A binder for this site on LevR, a transcriptional regulatory protein from Eubacteriales, has a mixed surface to satisfy. The site's helices and loops present aliphatic and aromatic side chains alongside glutamates and arginines. Covering nonpolar groups generally pays, whereas stripping water from charged ones costs energy unless they find new partners. The problem is to balance the two.

The target sequence, which may be a single domain of the protein, is: MYRIFSKVAGHDQIKLINDSIVKNFSLTRVIDSLTILDSNKIIERIEDGINEFENNQKRKIPNDKKIALYVHLSCMVERLVRQAEIEEYTDLNLLIEEHQSEIKLIKNSFSVIEKSYSVQIPIAEIGYIYNIIYGPIQ

The starting binder is a nanobody: DVQLQASGGGSVQAGGSLRLSCVASQNVFFFVQMGWYRQVPGSQRERVALISNVGTSYAGSVEGRFTISRDNAKNSIYLQMNNLKPEDSAVYYCRALLYRDYWGQGTQVTVSS

Computed backbone of the complex, before any changes:
């Protein structure tokens, strides 16, 4: 996907071609290049989780963070299926103490992924999801 | 598949500086974690610095002297090493995590008194 993406459009043009048609087309190719999961299935499950999250809080997730979520969660699901989940998160106890409601909402919103792939998302992985949603994009 | 190419090692006198580079064959934007580790013969590989969307972290022995950074446009991470000490001598490895760990081949850093 990266090579195809670069051949079709330049960096700035990729950002301009950002709506549902190009996103779905380009995102499928990105995920196919990074994981062995069925990209259509995982994209649909992630979309279900994002919709659940947005429905249960006032905040809409910005589009660039959504793109980051699709890529991150696809790789995360493959890690979980391979039993290679991230177990460490810097200051995890502080995250739990200060952001319990956000953590619970994330866990509940993406439970459709847990059911669909027979995995459980550990708290350290939820921490990385939290940082995509609430933190700056790096 | 992901390949990591580390470079920038060498010999330097104590108090000197070096900058390590690690170039990835894929967009580093997608890695959940990247970092630098080091190993001296007879010891386990130790974490030196990490960078992720959470931020950066450092081993206590290098904090204040080393700085990790990421340049997404160049698919690279860097380790700026200042005020080097003989105990910093090691083979330095870059690491990237996607759905599994990927490791570079290592680059030797030697700090003489």
């Amino acid at each position: 996907m990266y090579r195809i993406f670069s051949k079709v459009a330049g960096h700035d043009q990729i950002k301009l071609i950002n709506d549902s048609i190009v996103k779905n087309f380009s995102l499928t190719r990105v995920i196919d290049s990074l994981t062995i999961l069925d990209s259509n299935k995982i994209i649909e499950r992630i979309e279900d989780g994002i919709n659940e999250f947005e429905n249960n809080q006032k905040r809409k997730i910005p589009n660039d963070k959504k793109i980051a979520l699709y890529v991150h969660l696809s790789c995360m699901v493959e890690r979980l299926v391979r039993q290679a989940e991230i177990e460490e998160y810097t200051d995890l106890n502080l995250l739990i103490e200060e952001h319990q409601s956000e953590i619970k909402l994330i866990k509940n919103s993406f439970s459709v992924i847990e059911k669909s792939y027979s995995v459980q998302i550990p708290i350290a992985e939820i921490g990385y999801i939290y940082n995509i949603i609430y933190g700056p994009i790096q | 598949d992901v390949q990591l190419q580390a470079s920038g090692g060498g010999s330097v006198q104590a108090g000197g500086s070096l900058r390590l580079s690690c170039v990835a064959s894929q967009n580093v934007f997608f890695f959940v974690q990247m970092g630098w580790y080091r190993q001296v013969p007879g010891s386990q590989r130790e974490r030196v610095a990490l960078i992720s969307n959470v931020g950066t972290s450092y081993a206590g022995s290098v904090e204040g002297r080393f700085t990790i950074s990421r340049d997404n446009a160049k698919n690279s991470i860097y380790l700026q090493m200042n005020n080097l000490k003989p105990e910093d001598s090691a083979v330095y490895y870059c690491r990237a995590l996607l759905y599994r760990d990927y490791w570079g081949q290592g680059t030797q850093v030697t700090v003489s008194s």

Residues are numbered sequentially along each chain, not by an antibody convention. All structures and binding effects described here come from computation rather than measurement.

At the outset, all three of the nanobody's binding loops (CDRs) meet the target. In CDR1, Phe30 lies against target Val71, and Val32 and Gln33 reach target Tyr128. CDR2 places Val54 against target Tyr89, Tyr128 and Asn131, while CDR3 contributes Leu97, Leu98 and Tyr99. Framework Arg47 forms a salt bridge with target Glu88. Each round makes one mutation in the incumbent, the best design so far.

## Round 1: Position 98

Phenylalanine in place of Leu98, in CDR3, is predicted to be unfavorable for binding. The leucine rests against target Leu34 and Cys75, with a backbone hydrogen bond to Arg79. The variant cannot be placed reliably on the target, so its contacts are unknown. Both side chains are nonpolar, which suggests that shape is the difficulty. Leucine stays.

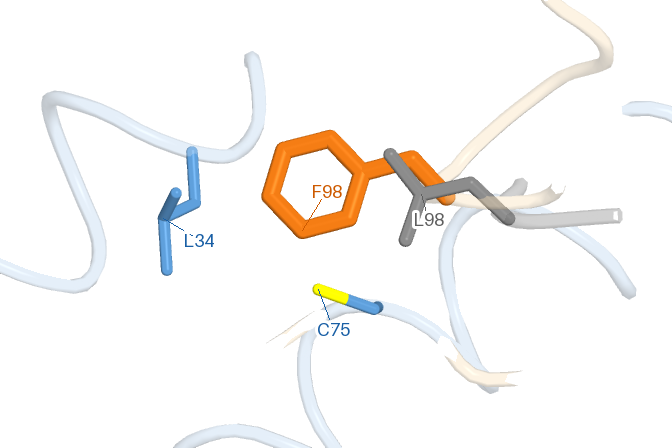
Phenylalanine (orange) in place of Leu98 (gray), with target Leu34 and Cys75 in blue. Dashes in these pictures mark polar contacts in a single prediction; the discussion ignores those that don't recur across predictions.

## Round 2: Position 33

With lysine in place of Gln33, in CDR1, computed affinity is lower than the incumbent's. Glutamine lies against target Tyr128 and hydrogen-bonds to it. Lysine might seem a partner for nearby target Glu88, but no dependable binding geometry emerges. Its charge may be costly to bury here, and the mutation is dropped.

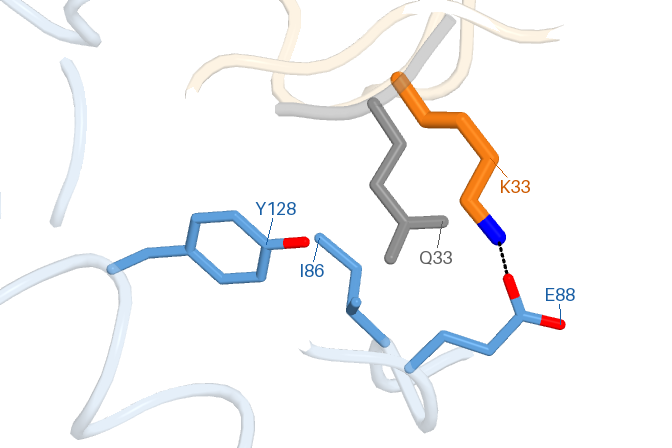
Lysine in place of Gln33, with target Ile86, Glu88 and Tyr128.

## Round 3: Position 52

Calculations indicate that histidine in place of Ser52, in CDR2, disfavors complex formation. Serine only grazes target Tyr128 and Gln138, and the variant's position is uncertain. With so little contact to lose, a plausible cause is lack of room for the imidazole ring. The starting design remains the incumbent.

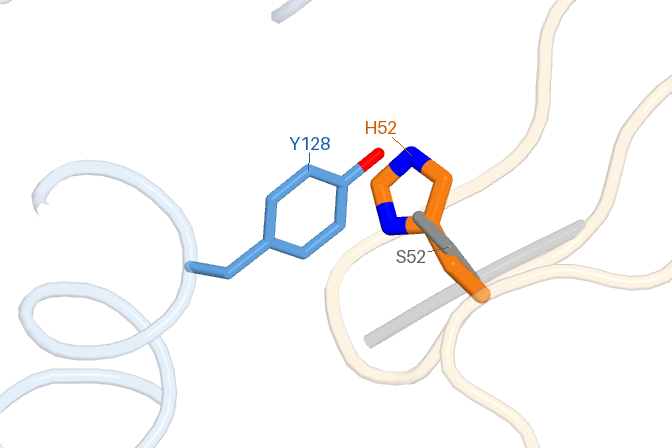
Histidine in place of Ser52, overlaid on the incumbent's pose beside target Tyr128.

## Round 4: Position 99

The expected effect of glutamine in place of Tyr99, in CDR3, is stronger binding. Tyrosine lies against target Leu34, Glu78 and Arg82. Glutamine keeps the Glu78 contact, reaches Cys75 and hydrogen-bonds to the backbone of Leu34, while its own backbone bonds to that of Arg79. A slender amide apparently lets the loop engage main-chain groups that it missed with the ring.

The nanobody also shifts. Its Asn53 loses a backbone hydrogen bond to target Asn131, and its Arg100 approaches the similarly charged target Arg82, but the gains seem to outweigh these costs. Gln99 is carried forward.

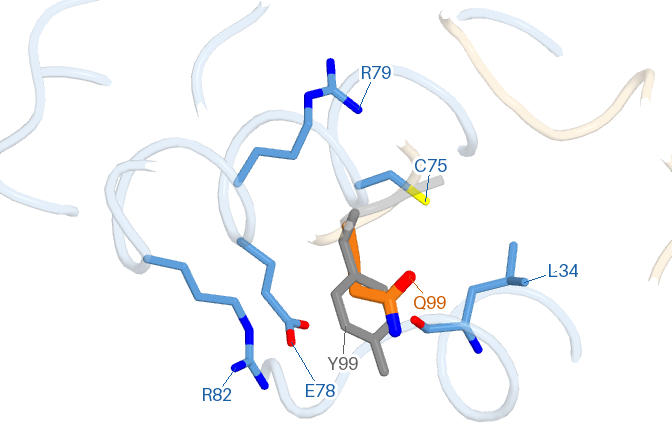
Glutamine in place of Tyr99, with target Leu34, Cys75, Glu78, Arg79 and Arg82.

## Round 5: Position 97

Glutamate in place of Leu97, in CDR3, has a strongly unfavorable predicted effect on binding. Leucine touches target Arg79 and Ile86, whereas the variant has no well-defined placement. Although arginine could attract a carboxylate, the adjoining target loop carries Glu85 and Glu87. Repulsion from these, or burial of charge against Ile86, may explain the loss. The incumbent stands.

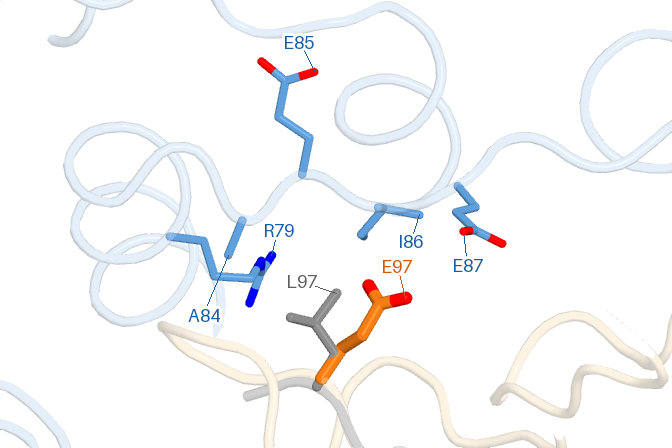
Glutamate in place of Leu97, overlaid on the incumbent's pose with target Arg79, Glu85, Ile86 and Glu87.

## Round 6: Position 33

The variant with leucine in place of Gln33 has higher modelled affinity than the incumbent. Glutamine at this stage hydrogen-bonds to target Tyr128 and the backbone of Glu87. Leucine gives up those bonds and settles against target Glu88, and as the binder moves, its Arg95 gains a salt bridge to the same glutamate.

Interfacial hydrogen bonds replace bonds to water, so their net value can be small. Taken with the lysine result, this suggests that a nonpolar side chain suits the position. Leu33 joins Gln99 in the incumbent.

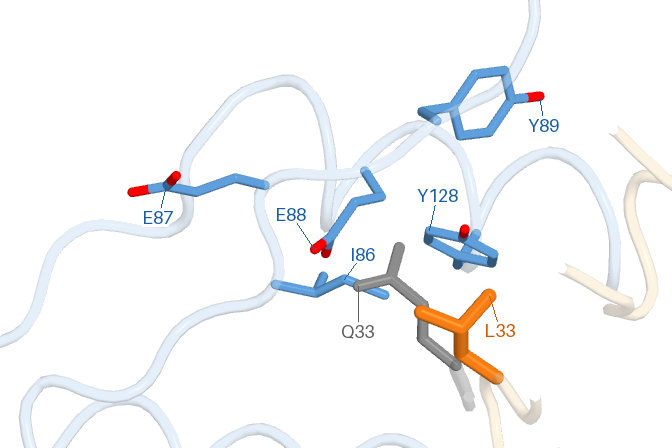
Leucine in place of Gln33, with target Ile86, Glu87, Glu88, Tyr89 and Tyr128.

## Round 7: Position 32

According to the calculations, tyrosine in place of Val32, in CDR1, greatly disfavors complex formation. Valine nestles among target His72, Ile86 and Tyr128. No trustworthy arrangement is found with tyrosine, whose long phenolic side chain probably overfills a space suited to a compact, branched one. Valine is retained.

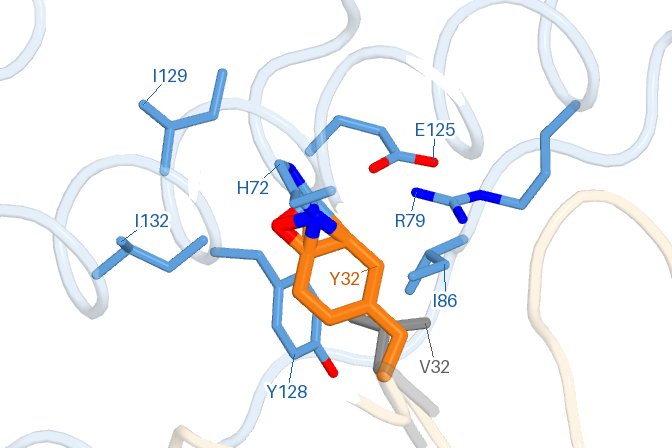
Tyrosine in place of Val32, among target residues including His72, Ile86 and Tyr128.

## Round 8: Position 29

Glutamate in place of Phe29, in CDR1, is expected to make binding much weaker. The phenylalanine merely brushes target Gln138, and the variant cannot be positioned with confidence, so the contacts do not explain so large a loss. The ring may support the shape of its own loop. It is kept.

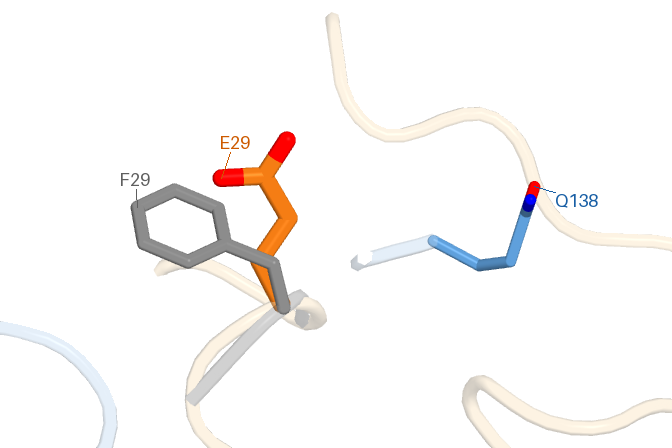
Glutamate in place of Phe29, overlaid on the incumbent's pose near target Gln138.

## Round 9: Position 95

For tyrosine in place of Arg95, in CDR3, the computed effect is highly unfavorable. Arginine supplies the salt bridge to target Glu88 that appeared in round 6. A neutral phenol cannot reproduce that pairing, which may be why no convincing complex results. The mutation is discarded.

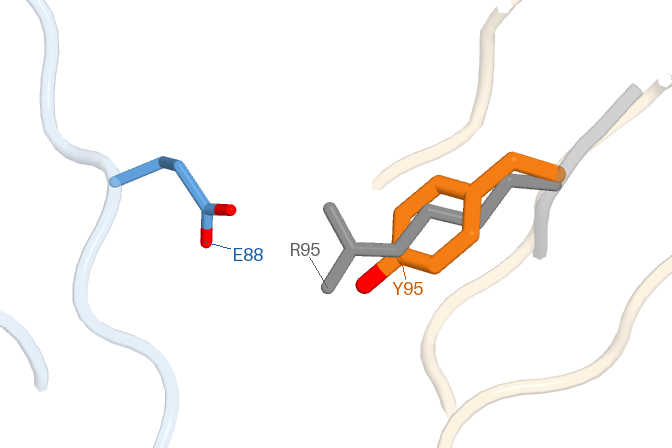
Tyrosine in place of Arg95, overlaid on the incumbent's pose with target Glu88.

## Round 10: Position 95

With histidine in place of Arg95, predicted affinity is far below the incumbent's. Again the salt bridge to target Glu88 gives way to an uncertain placement. Histidine is shorter than arginine and mostly uncharged at neutral pH, so both replacements point toward a need for positive charge with long reach. Arginine stays.

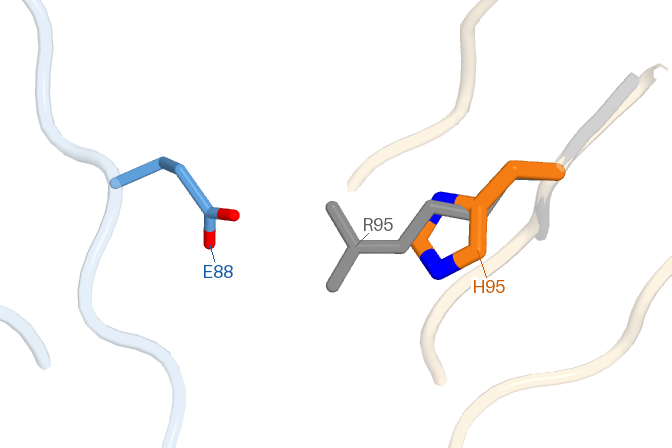
Histidine in place of Arg95, superimposed on the incumbent's pose with target Glu88.

## Round 11: Position 52

Calculations indicate that glycine in place of Ser52 disfavors association. Serine's faint touch on target Tyr128 is replaced by no persistent contact. The losses also spread: binder Leu33 and Leu50 leave target Glu88, and binder Val54 leaves target Tyr89. Glycine may loosen CDR2 where histidine may crowd it, so the retained serine is perhaps a useful middle size.

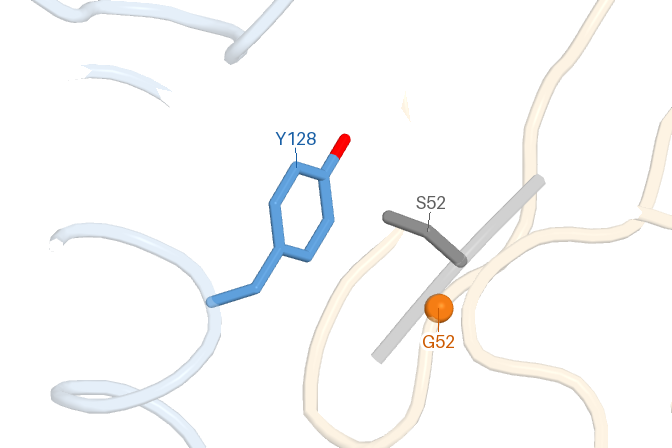
Glycine in place of Ser52, with target Tyr128.

## Round 12: Position 30

The expected consequence of serine in place of Phe30, in CDR1, is much weaker binding. The ring covers target Leu34 and Val71, a nonpolar patch that a short hydroxyl side chain is poorly equipped to shield. The variant yields no reliable geometry, but lost hydrophobic burial is a reasonable inference. Phenylalanine remains.

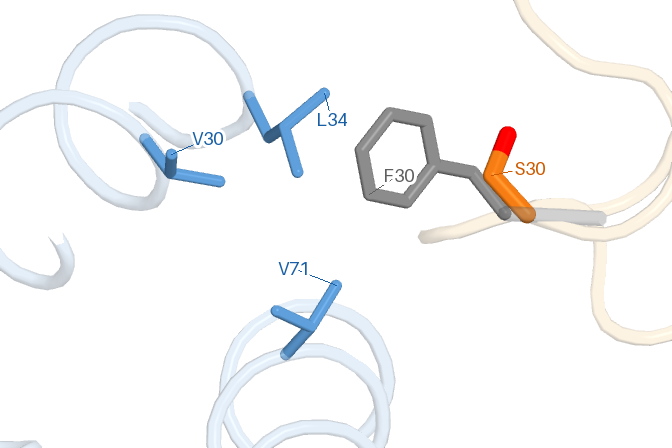
Serine in place of Phe30, overlaid on the incumbent's pose with target Val30, Leu34 and Val71.

## Round 13: Position 97

Asparagine in place of Leu97 is predicted to be favorable for binding. Leucine contacts target Arg79 and Ile86, while asparagine keeps only Ile86. The gains appear elsewhere as the nanobody resettles. Its Arg47 lies against target Glu88 and forms a salt bridge with it, and its Gln99 recovers the main-chain hydrogen bond to target Arg79, which had lapsed.

A smaller, neutral residue may permit this seating without the charge that glutamate brought in round 5. Asn97 is carried forward with Leu33 and Gln99.

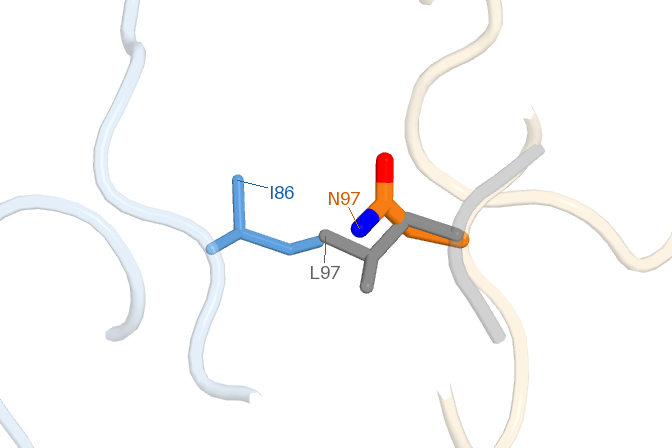
Asparagine in place of Leu97 beside target Ile86, with the earlier binder overlaid on the new pose.

## Round 14: Position 57

The variant with phenylalanine in place of Ser57, in CDR2, has far lower computed affinity than the incumbent. Serine skims target Tyr2, Arg3 and Thr90, and the variant's binding mode is unresolved. Light contact need not mean spare room: a bulky ring could obstruct the approach to the target's N-terminal strand. Serine is kept.

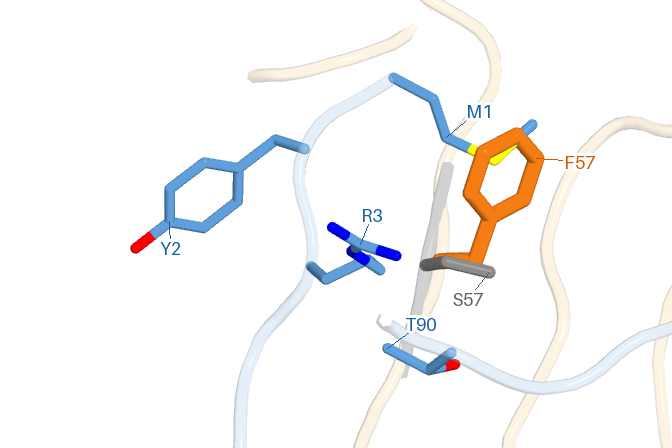
Phenylalanine in place of Ser57, overlaid on the incumbent's pose with target Met1, Tyr2, Arg3 and Thr90.

## Round 15: Position 33

Glutamine in place of Leu33, restoring the original residue, is calculated to disfavor complex formation. Leucine now rests on target Ile86. Glutamine instead hydrogen-bonds to target Tyr128 and the backbone of Glu88. Binder Ser52 gains contact with Tyr128, but binder Arg47 loses its packing against Glu88. As in round 6, nonpolar fit seems worth more here than added hydrogen bonds, and leucine stays.

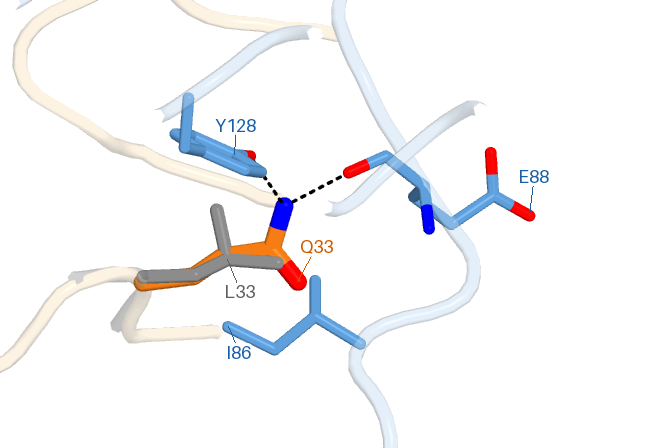
Glutamine in place of Leu33, with target Ile86, Glu88 and Tyr128.

## Round 16: Position 98

Phenylalanine in place of Leu98, now in the altered background, is expected to weaken binding. Like leucine, it touches target Cys75 and keeps the backbone hydrogen bond to Arg79, and it also reaches Leu34. However, the binder shifts: Phe30 loses contact with target Val30, Arg47 its packing against target Glu88, and Gln99 its main-chain bond to target Arg79. The ring appears to gain local contact at the expense of the wider interface, so leucine is retained.

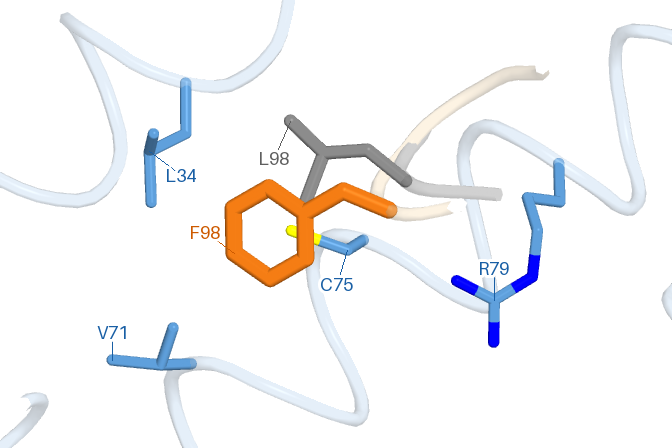
Phenylalanine in place of Leu98, with target Leu34, Val71, Cys75 and Arg79.

## The resulting design

The best design overall has leucine in place of Gln33, asparagine in place of Leu97 and glutamine in place of Tyr99. It is predicted to bind far better than the starting nanobody, and its interface is modelled with confidence.

Its sequence is: DVQLQASGGGSVQAGGSLRLSCVASQNVFFFVLMGWYRQVPGSQRERVALISNVGTSYAGSVEGRFTISRDNAKNSIYLQMNNLKPEDSAVYYCRANLQRDYWGQGTQVTVSS

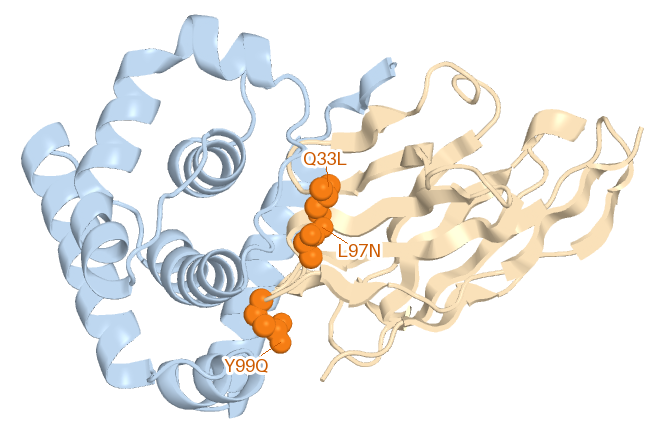
The whole final complex, with the target pale blue, the binder pale orange and the side chains that differ from the start as orange spheres.

For this target, the predictions favor a nonpolar CDR1. Aromatic Phe29 now lies on target Leu16, Ile17 and Ser20, and Phe30 covers target Ile17, Val30, Leu34 and Val71. Compact Val32 fits among target His72, Ile86 and Tyr128, with aliphatic Leu33 alongside. In CDR2 they favor small serines at 52 and 57, in a loop where Val54 meets the target's Tyr89 and Tyr128, and where Thr56 and Tyr58 pair their backbones with target Ile4 and Tyr2.

In CDR3, the preferred residues are neutral amides at 97 and 99 flanking a leucine against target Cys75. Positive charge is favored near target Glu88. Binder Arg47 provides the salt bridge in the final model, and Arg95 tolerated neither replacement while it held that role.

The predictions argue against rings at binder positions 32, 52, 57 and 98, glycine at 52, lysine at 33, glutamate at 97, and trading the aromatic rings at 29 or 30 for polar groups. They favor side chains that let the whole interface seat well, even when an alternative makes more contact at its own position.